# Reading the interface of a minibinder against a helix-turn-helix protein

The starting design is an 88-residue minibinder modelled with its β-sheet against a helix-turn-helix domain-containing protein from Streptomycetaceae.

Target: MPAQFMTAKELAAHLNMSLVWVYREAARSGLTPYKFGTGRNAKIQFKASEVQAWIGQRKLPSPT

Starting design: NLLEEFEAEAKGKKYYVFLFLFPGGDIVIVVIDANTDEELVQFNLPIDIKSERFFRRVARRIRRRFIRILKRGDISEDDLYELFRELQ

Computed backbone of the complex, before any changes:
Amino acid sequence: MPAQFMTAKELAAHLNMSLVWVYREAARSGLTPYKFGTGRNAKIQFKASEVQAWIGQRKLPSPT
Amino acid sequence: NLLEEFEAEAKGKKYYVFLFLFPGGDIVIVVIDANTDEELVQFNLPIDIKSERFFRRVARRIRRRFIRILKRGDISEDDLYELFRELQ
């Protein structure tokens, strides 16, 4: 289980979706990206609690 | 937040490029290899983008330069970072 934040790659794996899909859907559906680091070390992550709420509000492929 | 997205393809190599504009005016660029679904680079571009129109202009310039580099067939992470830094 991720701590407080998860990368787009971790989120894609969690949802069994492509990485491209995650980045595109975040922009389209209001999932807030959080910027960590600067320059070449920059990394977009997503807050785990917001991911859970976002999943609950969407018709996403779900393991349940 | 504001997003620009484009794809580019040459010589059997395809990439998706995402540009995220954050509050405060900076951009994060994400390049993904469409064939492998692997993220090649995330780069924070320290440009102070103050308008949507300027953001779109920057995005068009990035797209044009990215396609030019891709057509040469030899692209590396350093080439991508250098391309993005030239936009400052």

Binder Tyr16, Phe18, Phe20, Val30 and Ile32 cover a target helix around Val20 and Tyr23, while binder Phe22 and Val28 meet target Lys35 and Ile44. The binder's fourth strand supplies hydrogen bonds, and its second helix reaches a target loop at Arg40.

All structures and outcomes here come from prediction, not from an assay. Each mutant is built on and compared with the best design so far, the template. Substitutions are always in the binder.

## 1. Glu77 and Tyr81

With glutamine in place of Glu77 and aspartate in place of Tyr81, the mutant scores about level with the template. Asp81 swaps ring packing on target Arg40 for a salt bridge, and Gln77 only grazes the loop, which Glu77 did not steadily touch. The trade appears even, and neither substitution is kept.

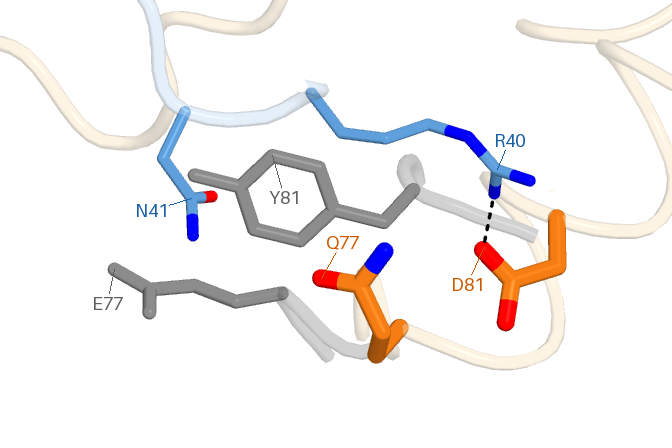
Gln77 and Asp81 near target Arg40 and Asn41, with the old binder laid onto the new pose (old side chains gray, new orange, target blue). Dashes in these pictures mark polar contacts in a single prediction; only those that persist from model to model count as bonds in the text.

## 2. Asp26 and Tyr81

Serine in place of Asp26, with aspartate in place of Tyr81, leaves predicted binding essentially unchanged. One salt bridge disappears, from position 26 to target Lys35, and another forms, from Asp81 to target Arg40. They may offset each other. The template stays.

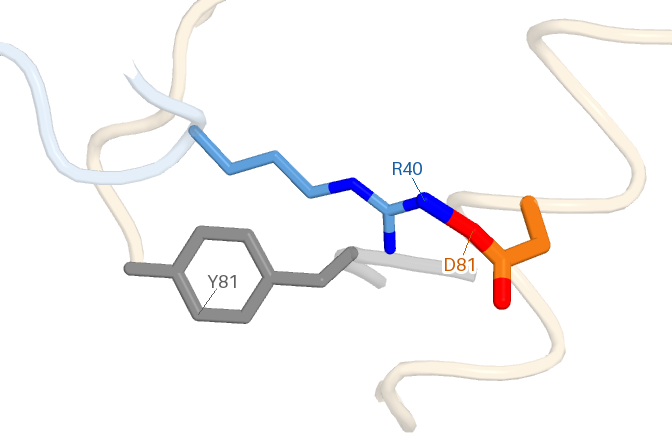
Aspartate in place of Tyr81 beside target Arg40, with the old binder laid onto the new pose.

## 3. Leu3 and Leu83

Glycine in place of Leu3 and valine in place of Leu83 give a mutant that scores above the template. Leu3, in the first strand, rested on target Ala27. Glycine hardly reaches it, but binder Phe20 now packs on target Ala26 and Ala27, so removing bulk may let the ring settle against the helix. Position 83 has no steady target contact either way, though an indirect contribution remains possible. Both substitutions carry forward.

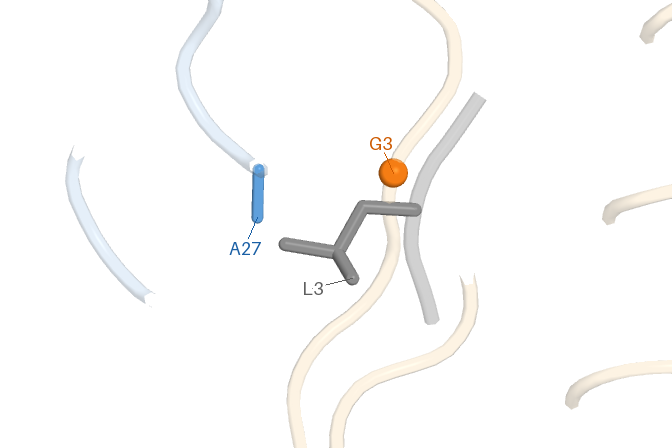
Glycine in place of Leu3 near target Ala27.

## 4. Leu2 and Ile32

The mutant with serine in place of Leu2 and valine in place of Ile32 is predicted to bind more tightly. Loop position 2 makes no steady contact before or after. Val32, in the third strand, keeps isoleucine's packing on target Leu19, Val20 and Tyr23, and binder Phe18 regains a contact with target Val20 lost in the previous step. One carbon fewer may allow a closer fit, although neither substitution is tested alone. This becomes the template.

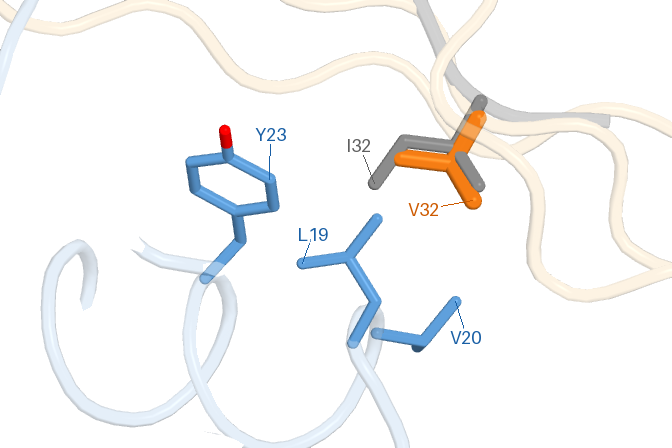
Valine in place of Ile32 against target Leu19, Val20 and Tyr23.

## 5. Tyr16 and Phe22

Aspartate in place of Tyr16, together with methionine in place of Phe22, scores below the template. Both lie in the second strand. Asp16 still touches target Val20 and adds a salt bridge to target Arg24. Met22 meets the same target residues as the ring did: Pro33, Tyr34, Lys35 and Ile44. A flexible chain may fill that surface less well, and binder Val32 also loses target Leu19. The pair is dropped.

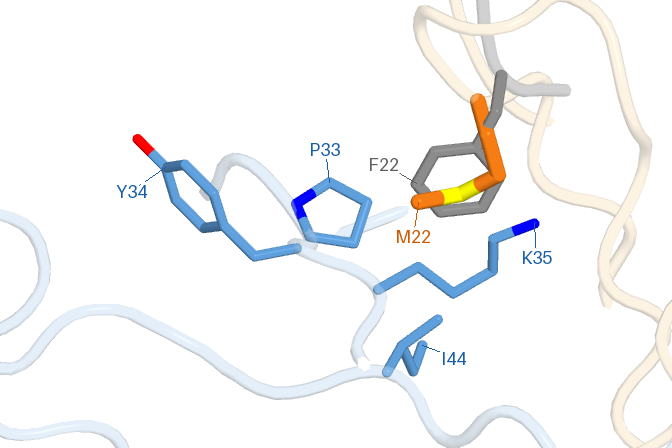
Methionine in place of Phe22 beside target Pro33, Tyr34, Lys35 and Ile44.

## 6. Val58 and Tyr81

Lysine in place of Val58 and aspartate in place of Tyr81 weaken predicted binding. Asp81 again pairs with target Arg40, but binder Asp78 loses its own bridge to that arginine. Position 58, in the first helix, has no steady target contact, so any harm from lysine is presumably indirect. Neither is retained.

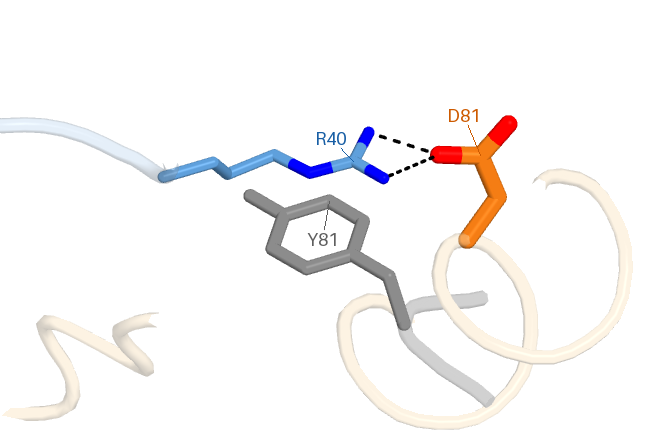
Aspartate in place of Tyr81 next to target Arg40.

## 7. Tyr16 and Gly24

With aspartate in place of both Tyr16 and Gly24, the mutant scores much like the template, which stays. Asp16 bridges to target Arg24, and Asp24, at a loop position previously out of contact, bridges to target Lys35. Exposed ion pairs often gain little because their charges must shed water, and binder Val32 again loses target Leu19. The comparison casts suspicion on Met22 in mutant 5, unless Asp24 is compensating here.

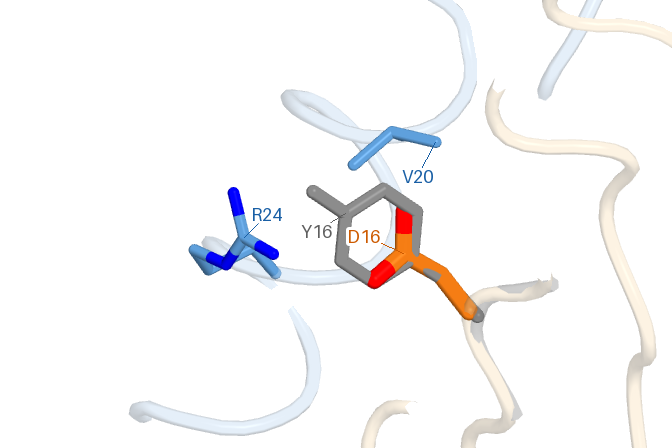
Aspartate in place of Tyr16 near target Val20 and Arg24.

## 8. Gly24 and Glu77

Combining aspartate in place of Gly24 with glutamine in place of Glu77 gives a mutant that scores below the template and is discarded. Asp24 again bridges to target Lys35. Unlike in the starting design, however, Glu77 now has a salt bridge to target Arg40, which neutral glutamine cannot keep. Binder Asn44 also loses its backbone bond to that arginine. The changed setting may explain why Gln77 seemed harmless in mutant 1.

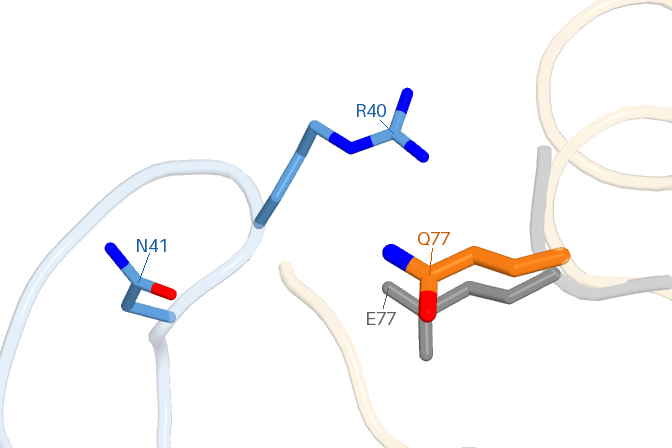
Glutamine in place of Glu77 near target Arg40 and Asn41.

## 9. Asn44 and Asp78

Aspartate in place of Asn44 plus glutamate in place of Asp78 is predicted to bind more weakly. Asn44, in the fourth strand, hydrogen-bonds to the backbone of target Gly39 and Arg40. Asp44 pairs with target Lys35 and keeps a backbone bond to Gly39, but lets go of Arg40. Glu78 preserves its position's bridge to that arginine, while binder Glu77 loses its own. A looser hold on the loop is a plausible cause, and the template stands.

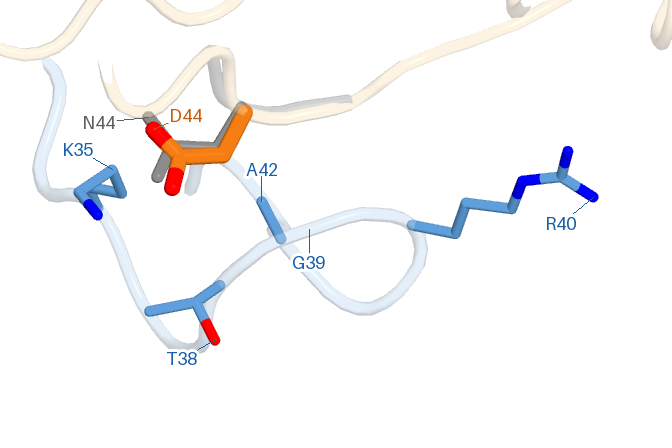
Aspartate in place of Asn44 among target Lys35, Thr38, Gly39, Arg40 and Ala42.

## 10. Tyr16 and Glu39

With phenylalanine in place of both Tyr16 and Glu39, the mutant scores below the template and is set aside. Phe16 packs on target Val20 as tyrosine did. Phe39, in the fourth strand, cannot replace glutamate's hydrogen bond to target Tyr23, and binder Gln42 loses its bond to that tyrosine too. This suggests that the tyrosine's hydroxyl needs polar partners.

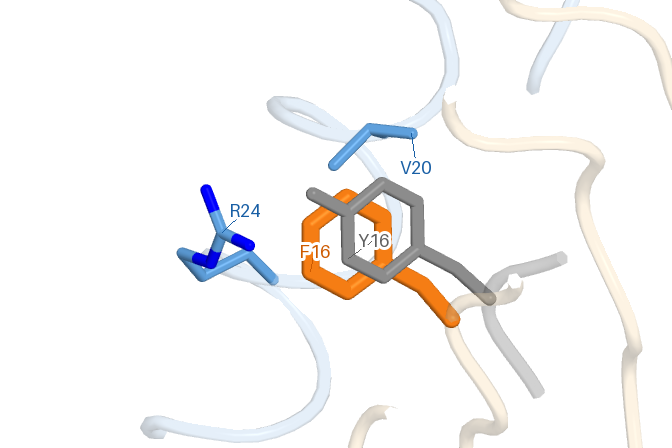
Phenylalanine in place of Tyr16 near target Val20 and Arg24.

## 11. Asp26 and Asp37

Lysine in place of Asp26 and glutamate in place of Asp37 put the mutant far below the template, so both are dropped. Asp37 hydrogen-bonds to the backbone of target Leu19 and Val20, like a cap on the exposed amides at the start of a helix. The longer glutamate loses those bonds despite having the same charge. Lys26 gives up the bridge to target Lys35 and may repel it. Since serine there was tolerated in mutant 2, the lost cap or the added positive charge seems likelier to matter than the bridge itself.

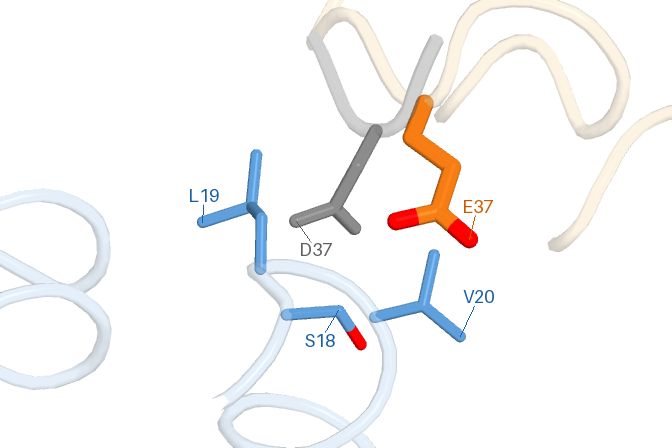
Glutamate in place of Asp37 near target Ser18, Leu19 and Val20.

## 12. Val32 and Glu39

The mutant carrying asparagine in place of Val32 and arginine in place of Glu39 is predicted to bind far more weakly. Asn32 brings a polar amide to a hydrophobic patch and loses target Leu19. Arg39 only brushes target Tyr23, which again loses its hydrogen bonds from binder positions 39 and 42. Disturbing both the packing and the polar partners of that tyrosine may explain the large drop. The template is unchanged.

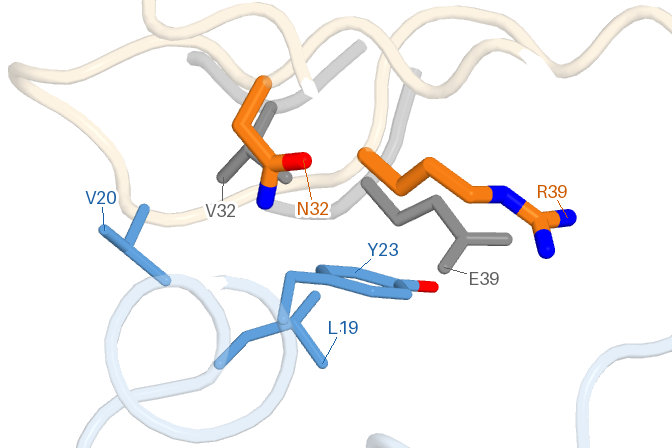
Asn32 and Arg39, replacing valine and glutamate, beside target Leu19, Val20 and Tyr23.

## 13. Val30 and Tyr81

Alanine in place of Val30, with methionine in place of Tyr81, scores below the template and is not kept. Ala30 still touches target Tyr23, and Met81 still packs on target Arg40, so the contacts explain little. Smaller side chains may simply cover those partners less fully.

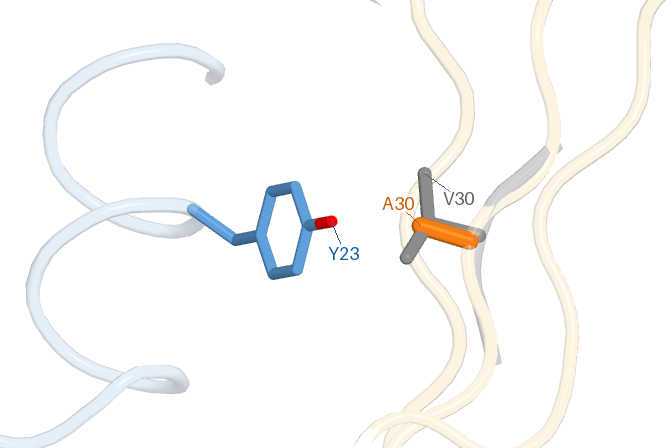
Alanine in place of Val30 against target Tyr23.

## 14. Glu77 and Asp78

Predicted binding weakens with arginine in place of Glu77 and glycine in place of Asp78. Both salt bridges to target Arg40 vanish, as does the backbone bond to it from binder Asn44. Besides removing the acids, the pair puts a positive charge near the target's arginine and a flexible glycine in a helix, either of which could add to the cost. Both are discarded.

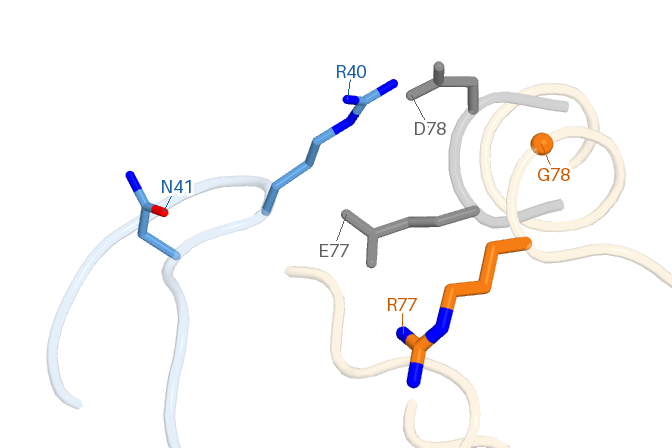
Arg77 and Gly78, replacing glutamate and aspartate, near target Arg40 and Asn41.

## 15. Phe18 and Val28

Tyrosine in place of Phe18 and leucine in place of Val28 yield a mutant that scores below the template, which remains. Tyr18 trades packing on target Val20 for a hydrogen bond to its backbone. Leu28 keeps valine's contacts with target Lys35 and Ile44 and adds Ala42, but binder Phe22 loses target Ile44. The extra bulk may crowd a sheet that already fits.

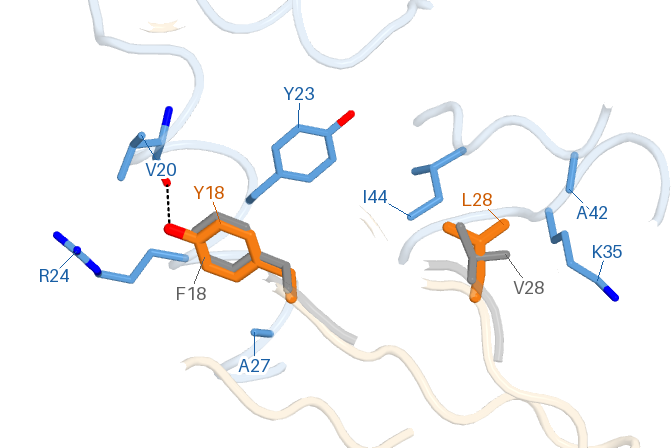
Tyr18 and Leu28, replacing phenylalanine and valine, among target Val20, Tyr23, Arg24, Lys35 and Ile44.

## 16. Val30 and Val32

With isoleucine in place of Val30 and glycine in place of Val32, the mutant is predicted to bind more weakly. Ile30 keeps target Tyr23 and reaches target Ile44, but Gly32 abandons the packing on target Leu19, Val20 and Tyr23. Binder Gln42 also loses its bond to that tyrosine. The emptied position is the likelier cause, though it is not isolated. Neither carries forward.

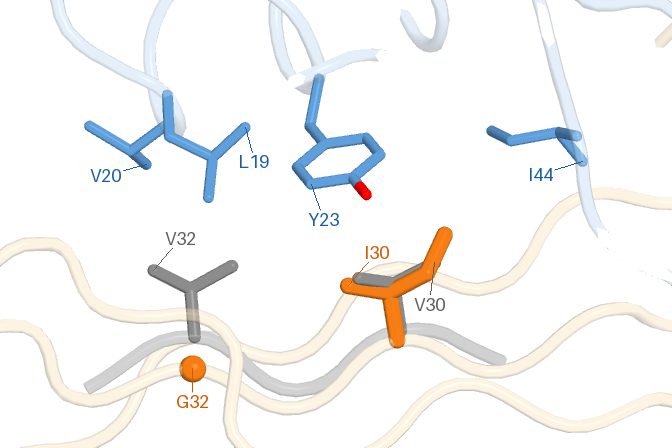
Ile30 and Gly32, each replacing valine, near target Leu19, Val20, Tyr23 and Ile44.

## What this target wants

The best design is mutant 4, carrying Ser2, Gly3, Val32 and Val83. It scores far above the start, with a confidently predicted interface.

Final design: NSGEEFEAEAKGKKYYVFLFLFPGGDIVIVVVDANTDEELVQFNLPIDIKSERFFRRVARRIRRRFIRILKRGDISEDDLYEVFRELQ

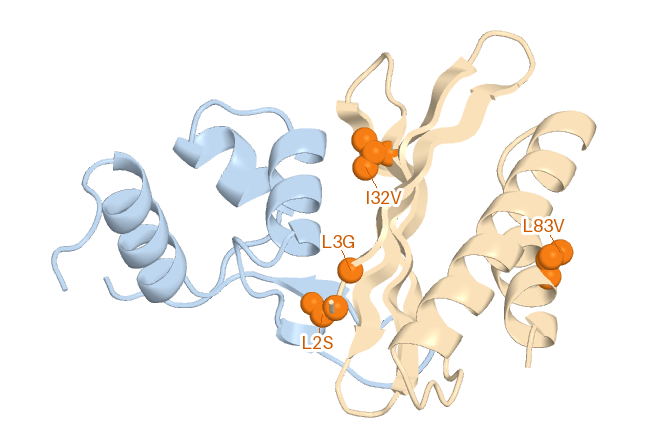
The final complex, with the target pale blue, the binder pale orange and side chains that differ from the start as orange spheres.

Because substitutions came in pairs, preferences at single positions are inferences. The predictions favor a close-fitting hydrophobic sheet over target Val20, Tyr23 and Ile44, with phenylalanines at binder positions 18, 20 and 22, valines at 28, 30 and 32, and little bulk at 3.

Around that sheet, they favor precise polar contacts from the binder: a short Asp37 for the backbone of target Leu19 and Val20, Glu39 and Gln42 for target Tyr23, and Asn44 for the target loop. Target Arg40 is best served by acids at binder positions 77 and 78, with Tyr81 alongside.

The changes to avoid are emptying position 32 or making it polar, lengthening Asp37, taking away target Tyr23's hydrogen-bond partners, and placing positive charges near target Lys35 or Arg40. Extra salt bridges are no shortcut, since no mutant with a new one at a substituted position scores above its template.